# Nanobody mutations at a thioesterase strand surface

A binding site built on β-strands poses a problem of mixed chemistry: a binder must cover nonpolar side chains while accommodating the charges and exposed backbone groups beside them. The site studied here placed valine, isoleucine and alanine among glutamates and arginines, with short loops along its border. It belonged to a thioesterase domain-containing protein from Eubacteriales, and the binder was a 113-residue nanobody. All structures and outcomes described below were predicted by computation, and none was checked in the laboratory.

Target sequence, possibly one domain of the full protein: MKALYERIRSSFDRQNFLALLGAELESVELGRVVISCRRREDLTQQQGFLHGGVVTSIADVTCGYTALTVIPERQEVLTVEFKINLLRPVTGRKIIAAGSVVKAGSSPVITEAEVTDADSGKPAAKMLATMIPAAKKEEPV

Starting nanobody: QVQLQESGGGLVQPGGSLRLSCAASGTDLSLYPVGWYRQAPGKERELVASIYSVTFMHYAESVEGRFTISRDNVKNTLYLQMNSLKPEDTAMYYCRDYKTDSWGQGTQVTVSS

Predicted starting complex, target first:
């Protein structure tokens, strides 16, 4: 568990875009990653709702990291495709995206994310994503 | 077919405690977020608490520090421990399975003033 968390945390912390959004890694478990993002004024669209692009970005990284938890440590993950349905505007203080594994085969890995407006508890978005494992360079001994 | 059954409500004095249970069938409460909601007469249903993972829960500000949400994955049951109850907590309490957007029938909690 600590090794899995450190794997995901290390990758998460290197994403400049997630730092720009102010995304937070809330939990890492096998087949389940939870990421949140606060609704800030500079992340809103013209009516004051959290921008759909932010919701989409958080859902995407949640699906990707969820897939990574069930992929061998020597591999990385690449997104092949996703579909998102934006279900409700976000007016609450933050969103919470919870990822789940739909299918964990050798290739592909299918994941989904449900995005919730944390204050109302109402669904804001649902994503289904297709991920493939990719080789990564071995670390020096 | 998804069925959620709440229990454990009742009449309690202010400052008292109750533990609500939600037994589930037709869905696995361990795989997706789950939560408790409540609805007082004449008001909209509001979030009380949600479990997003084994280690991450979210609470409404009004209940934080007083209520604890938990689940037993073996029994497929969601719980809400309610301590330091106040008259404002009087409501019908519902559990919700986020994946299926399914709700139980509710259990009444009444805190006498």
């Amino acid at each position: 568990m600590k090794a899995l968390y450190e794997r995901i945390r290390s990758s998460f912390d290197r994403q400049n875009f997630l730092a720009l959004l102010g995304a937070e890694l809330e939990s890492v478990e096998l087949g389940r990653v939870v990421i949140s993002c606060r609704r800030r004024e500079d992340l809103t669209q013209q009516q004051g709702f959290l921008h759909g692009g932010v919701v989409t970005s958080i859902a995407d990284v949640t699906c990707g990291y969820t897939a990574l938890t069930v992929i061998p440590e020597r591999q990385e993950v690449l997104t092949v495709e996703f579909k998102i349905n934006l279900l409700r505007p976000v007016t609450g203080r933050k969103i919470i995206a919870a990822g789940s594994v739909v299918k964990a085969g050798s290739s592909p890995v299918i994941t989904e994310a449900e995005v919730t407006d944390a204050d109302s508890g109402k669904p804001a978005a649902k994503m289904l994503a297709t991920m493939i494992p990719a080789a990564k360079k071995e670390e020096p001994v | 077919q998804v069925q959620l059954q709440e229990s454990g409500g009742g009449l309690v004095q202010p400052g008292g405690s109750l533990r609500l249970s939600c037994a589930a069938s037709g869905t696995d409460l361990s795989l997706y977020p789950v939560g408790w909601y409540r609805q007082a007469p004449g008001k909209e249903r509001e979030l009380v608490a949600s479990i997003y993972s084994v280690t991450f829960m979210h609470y409404a500000e009004s209940v934080e520090g007083r209520f604890t949400i938990s689940r037993d994955n073996v029994k497929n049951t969601l719980y809400l421990q309610m301590n330091s109850l106040k008259p404002e907590d009087t409501a019908m309490y519902y559990c919700r399975d986020y994946k299926t957007d399914s709700w139980g029938q509710g259990t009444q909690v009444t805190v006498s003033s």

Residues were numbered sequentially along each chain, without an antibody numbering scheme. All mutations were in the binder, and each variant was made from and compared with the incumbent, the best design up to that point.

In the starting model, the binder's CDR2 loop lay over target Val34 and Ile96 and formed hydrogen bonds with target Ser27, Glu29 and Arg32. CDR1 and CDR3 both reached target Glu112, while framework residues Tyr37 and Leu47 rested against the target loop at Gly121.

## CDR2 and CDR3 at the strands and the Gly121 loop

The first variant combined Tyr52Arg, Ser53Tyr and Lys99His and was predicted to be strongly deleterious. In the incumbent, binder Tyr52 packed against target Val34, Ile96 and Thr116, with a backbone hydrogen bond to target Arg32. Binder Ser53 hydrogen-bonded to target Ser27 and Glu29, and binder Lys99 formed a salt bridge with target Glu112. The variant could not be placed reliably on the target. A charge on a nonpolar patch, a large ring in place of a small hydroxyl and a weakened ion pair were all plausible liabilities, but their effects could not be separated.

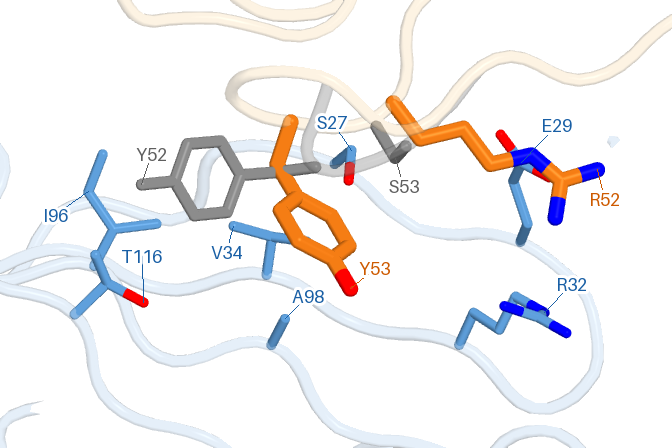
Tyr52Arg and Ser53Tyr near target Ser27, Glu29, Val34 and Ile96, with old side chains in gray, new ones in orange and target residues in blue. Each close-up shows one of several predicted models, with close polar atoms joined by dashes; the discussion ignores those that don't recur across predictions.

Arg96Phe, in CDR3, was far inferior by the score. Binder Arg96 had donated a hydrogen bond to the backbone of target Gly121, and with phenylalanine no dependable pose emerged. Loss of that bond was not necessarily the cause, since a rigid, nonpolar ring may simply have fitted poorly beside the loop backbone.

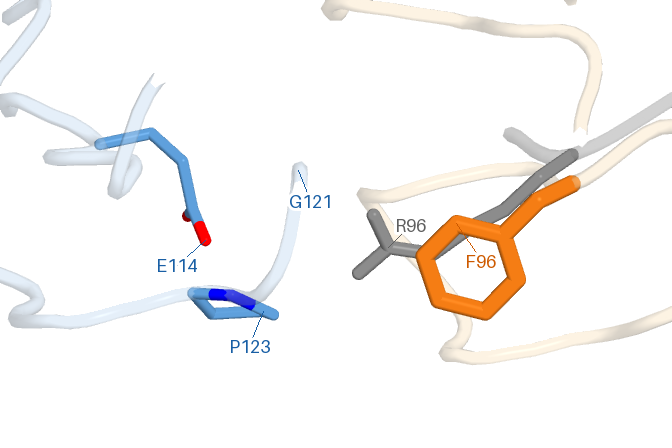
Arg96Phe beside target Glu114, Gly121 and Pro123.

Tyr52Phe was predicted to be neutral. The phenylalanine kept the packing against target Val34, Ile96 and Thr116, along with the backbone hydrogen bond to target Arg32. This suggested that the ring did the work at this position and the hydroxyl added little. The incumbent retained tyrosine.

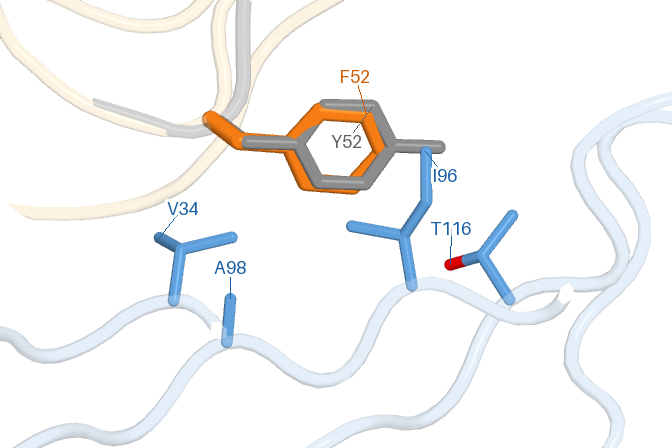
Tyr52Phe over target Val34, Ile96, Ala98 and Thr116.

Phe56Ile carried a large predicted penalty. Binder Phe56 had covered target Glu26, Val34 and Ile96, whereas the isoleucine variant gave no trustworthy complex. Both side chains are hydrophobic, so shape was the likelier issue: a short, branched group probably could not span the surface covered by a flat ring.

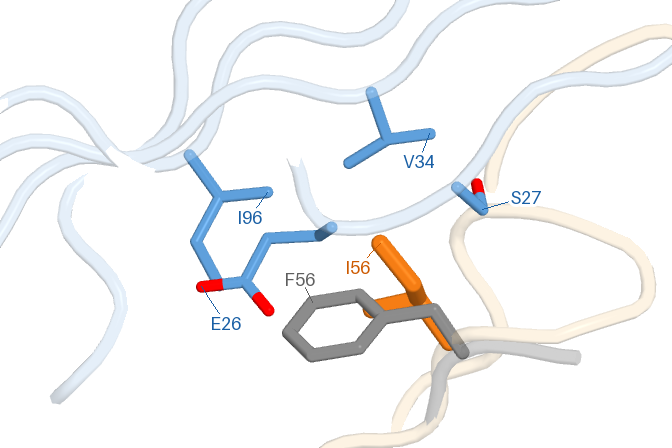
Phe56Ile, superimposed on the earlier design's pose, with target Glu26, Ser27, Val34 and Ile96.

## CDR1 and CDR3 around target Glu112

Tyr32Asp, in CDR1, was inferior by the score. Binder Tyr32 had packed on target Ser100 and hydrogen-bonded to target Glu112, and the placement of the aspartate variant was uncertain. Repulsion between the new carboxylate and that glutamate offered one explanation.

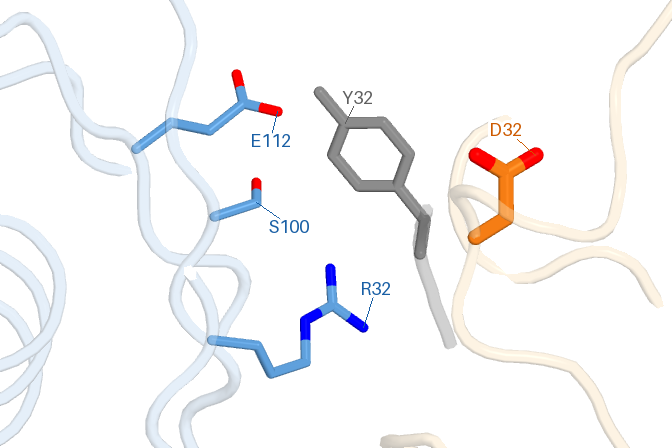
Tyr32Asp near target Arg32, Ser100 and Glu112.

Tyr32Gln at the same position left the score essentially unchanged, and the incumbent stood. The glutamine gave up the contacts with target Ser100 and Glu112 and only grazed target Arg32. Those contacts therefore appeared dispensable, which made the charge of aspartate a more likely cause of the preceding result than the loss of the ring.

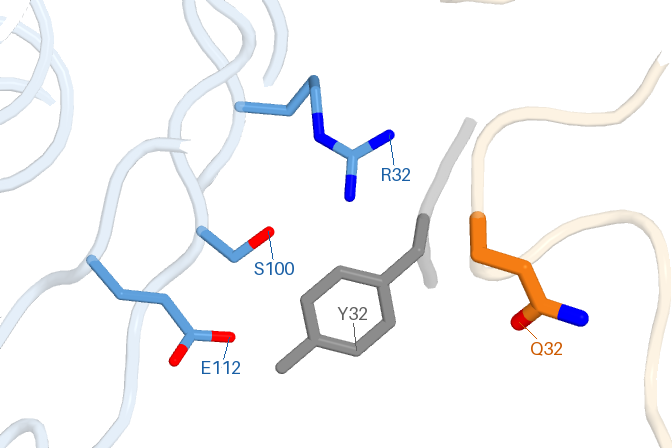
Tyr32Gln with target Arg32, Ser100 and Glu112.

Lys99Ala was predicted to be deleterious. It removed the CDR3 salt bridge to target Glu112, and the resulting complex could not be modelled with confidence. A long, positively charged side chain apparently helped to position this design, in a way that a methyl group could not.

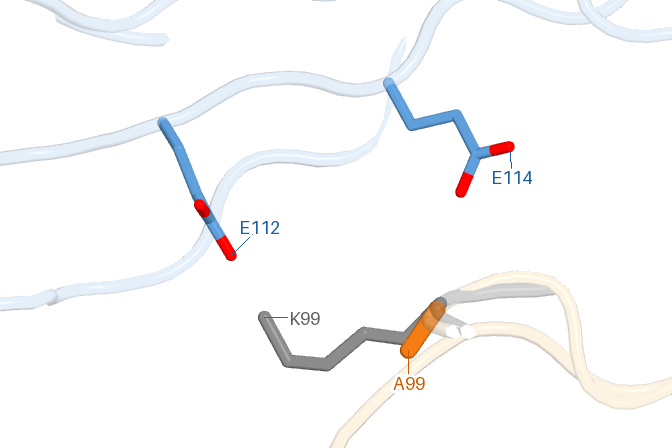
Lys99Ala opposite target Glu112 and Glu114.

## CDR2 over target Val34 and Ile96

A variant carrying Tyr32Ser, Tyr52Phe and Phe56Arg was far inferior to the incumbent by the score. No reliable pose remained in which to assess the former contacts of binder residue 32 with target Ser100 and Glu112, or of binder residues 52 and 56 with target Val34 and Ile96. Tyr52Phe had been neutral alone. Phe56Arg was a reasonable suspect because it put a charge over nonpolar side chains, even with target Glu26 nearby, but it was not tested separately.

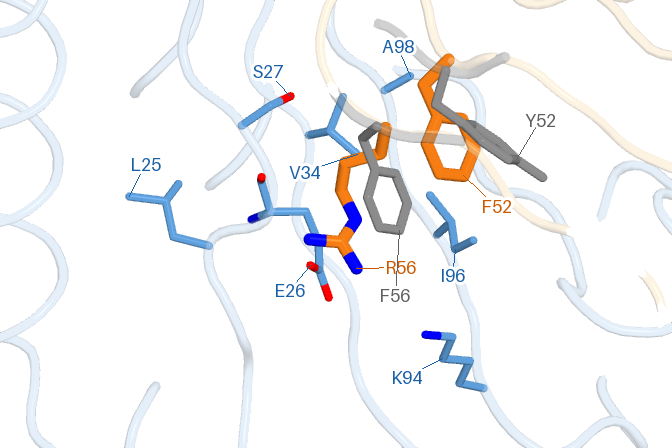
Tyr52Phe and Phe56Arg, overlaid on the earlier design's pose, with target Glu26, Val34, Lys94 and Ile96.

Tyr52Gly was predicted to be highly deleterious. It deleted the ring that had lain on target Val34, Ile96 and Thr116, and the binder no longer had a well-defined position. Glycine could in principle still make the backbone hydrogen bond to target Arg32, so lost packing, perhaps with added loop flexibility, was the probable cause. This agreed with the tolerance for phenylalanine.

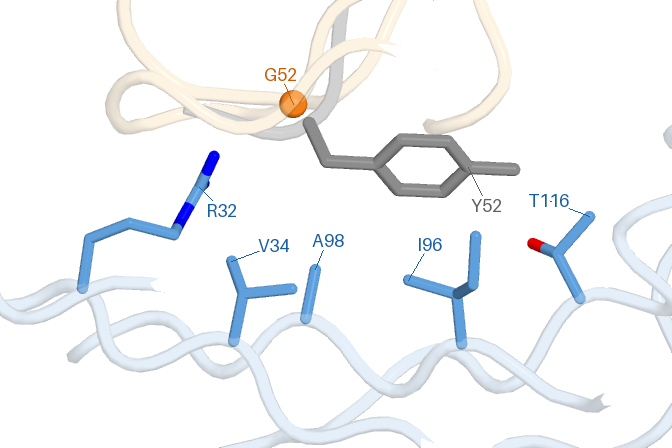
Tyr52Gly, placed on the earlier design's pose, above target Arg32, Val34, Ile96 and Thr116.

By the score, His58Arg was also much inferior. Binder His58 had packed against target Ile96 and Ala118 and hydrogen-bonded to the Ala118 backbone, but the arginine variant yielded no credible arrangement. The compact imidazole seemed suited to a spot offering both nonpolar contact and a backbone partner. Arginine may have been too long, or repelled by target Arg93 and Lys94.

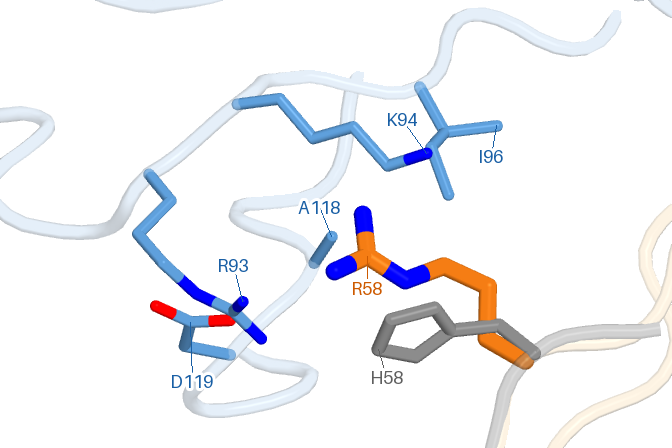
His58Arg, mapped onto the earlier design's pose, near target Arg93, Lys94, Ile96 and Ala118.

## CDR1 and CDR2 near target Arg32

Tyr32Ser alone was predicted to be beneficial, and this variant became the incumbent. The tyrosine's contacts with target Ser100 and Glu112 disappeared, and the serine made no persistent contact in their place, so direct interactions did not explain the gain. A small, uncharged residue may have let the neighboring loops settle differently. In the new model, binder Leu31 only brushed target Arg32, to which it had been hydrogen-bonded, while binder Ser53 packed on that arginine and kept its bond to target Ser27. The result also strengthened the suspicion that Phe56Arg had harmed the earlier triple variant.

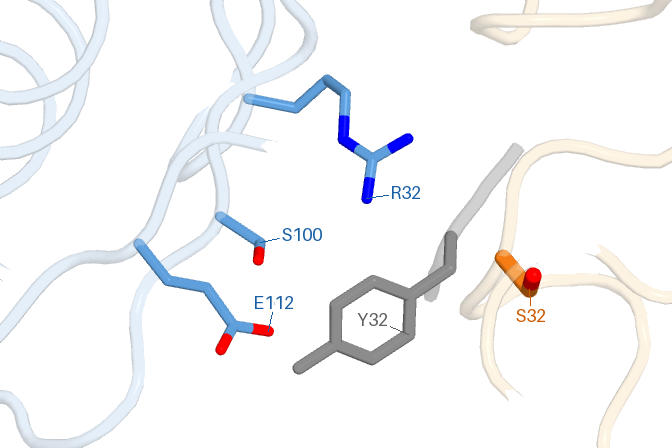
Tyr32Ser alongside target Arg32, Ser100 and Glu112.

On this background, Leu31His, Ser53Gly and Phe56Leu together were predicted to be severely deleterious. The mutations altered binder Leu31 at its marginal contact with target Arg32, removed the hydroxyl that bonded to target Ser27, and replaced the ring covering target Glu26, Val34 and Ile96. No convincing pose was obtained. The outcome was consistent with a preference for phenylalanine at binder position 56, although no single mutation could be blamed.

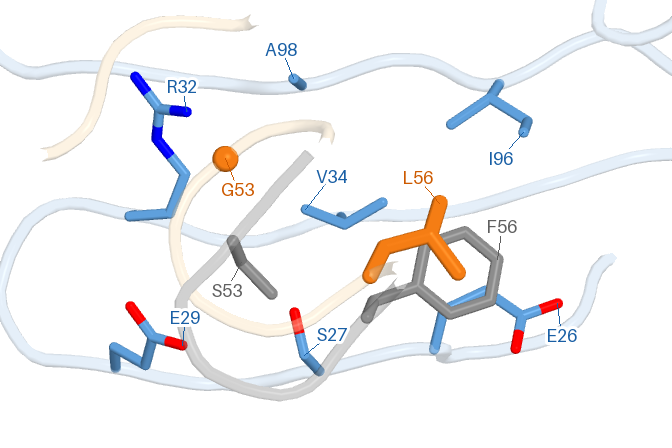
Ser53Gly and Phe56Leu, superimposed on the earlier design's pose, with target Glu26, Ser27, Arg32, Val34 and Ile96.

Ser53Arg on its own proved far inferior by the score. The serine had fitted against target Ser27 and Arg32, whereas the arginine variant could not be positioned with any certainty. Although target Glu29 offered a possible ionic partner, the bulky cation probably crowded the site and faced the like charge of target Arg32. All three variants that replaced this serine fared much worse, but only this one isolated the position.

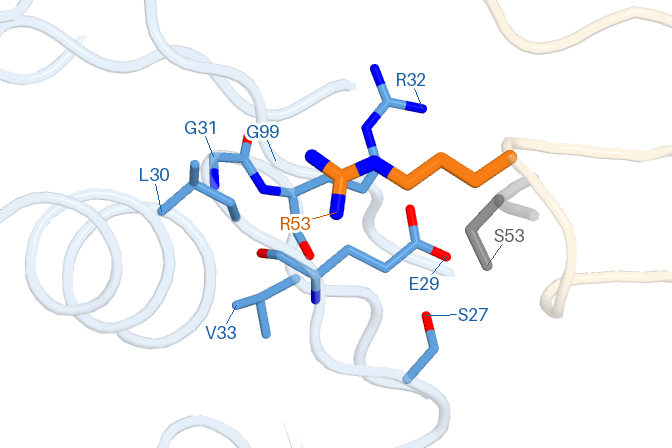
Ser53Arg among target Ser27, Glu29, Gly31 and Arg32.

The combination of Ser32Pro, Tyr52Trp and Tyr98Met was predicted to be strongly beneficial, and all three mutations entered the incumbent. Binder Pro32 packed on target Arg32, where serine had made no lasting contact. Binder Trp52 kept the backbone hydrogen bond to target Arg32 and the packing on target Ile96 and Thr116, but exchanged contact with target Val34 for Ala98. Binder Met98, like the tyrosine before it, made only glancing contact with target Thr116 and Gly121.

The interface also shifted elsewhere. Binder Leu47 gained packing on target Ala118 and a backbone-to-backbone hydrogen bond with target Asp119. Binder Val54 lost its packing on target Glu29, and binder His58 lost its bond to the target Ala118 backbone. The broader indole may have covered the nonpolar patch better, and proline may have stiffened CDR1, but the gain could be assigned only to the set.

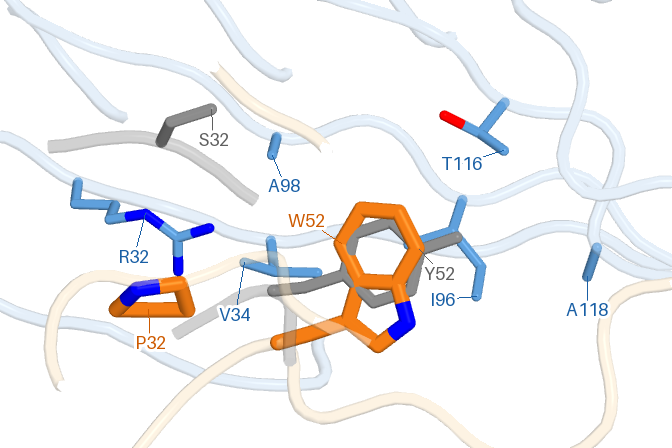
Tyr52Trp and Ser32Pro with target Arg32, Val34, Ile96, Ala98 and Thr116.

## CDR3 beside the Gly121 loop

Arg96Asn was superior by the score and was carried forward. The hydrogen bond from binder Arg96 to the backbone of target Gly121 was lost, and asparagine formed no stable contact with the target. The contacts thus gave no reason for the improvement. Taken with Arg96Phe, which was tested on the starting design, the result suggested that this bond was expendable and that a small polar residue fitted better than a bulky ring.

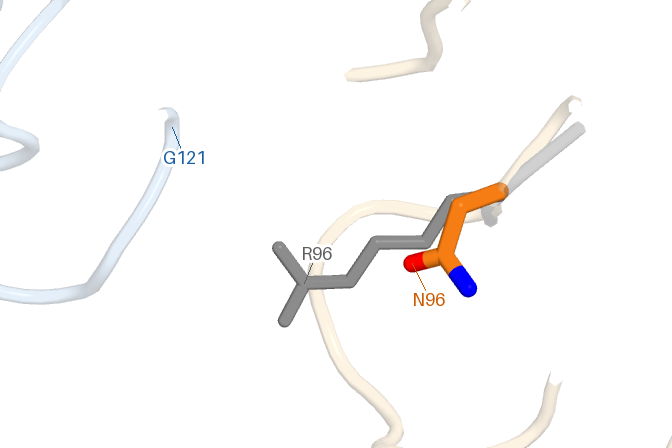
Arg96Asn next to target Gly121.

## The resulting interface and its requirements

The best design carried Tyr32Pro, Tyr52Trp, Arg96Asn and Tyr98Met relative to the start. It was far superior to the starting nanobody by the score, and its interface was predicted with confidence.

Its sequence: QVQLQESGGGLVQPGGSLRLSCAASGTDLSLPPVGWYRQAPGKERELVASIWSVTFMHYAESVEGRFTISRDNVKNTLYLQMNSLKPEDTAMYYCNDMKTDSWGQGTQVTVSS

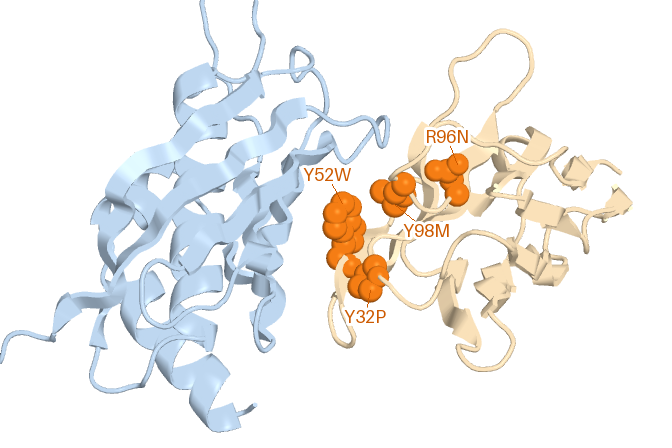
The whole final complex, with the target in pale blue, the binder in pale orange and side chains that differ from the start as orange spheres.

The predictions favored an interface centered on CDR2, with three rings converging on target Ile96. At binder position 52 they favored an aromatic residue, with tryptophan in the best design also reaching target Ala98 and Thr116. They favored phenylalanine at 56, over target Glu26 and Val34, and histidine at 58, against target Ala118. At the polar edge, binder Ser53 supplied a small hydroxyl for target Ser27, while backbone hydrogen bonds joined binder residues 52 and 54 to target Arg32 and Glu29.

Unmutated framework residues completed the modelled interface. Binder Tyr37 and Leu47 held the target loop from Ala118 to Gly121, and binder Glu61 formed salt bridges with target Arg38 and Arg93. Binder Lys99 appeared useful in the starting design, although its salt bridge was not among the final contacts.

At the periphery, the predictions favored compact, uncharged residues: serine or, in combination, proline at binder position 32, and asparagine at 96. They disfavored aspartate at 32, phenylalanine at 96, glycine at 52 and aliphatic replacements at 56. They also disfavored every variant that introduced arginine into CDR2, despite the glutamates bordering the site.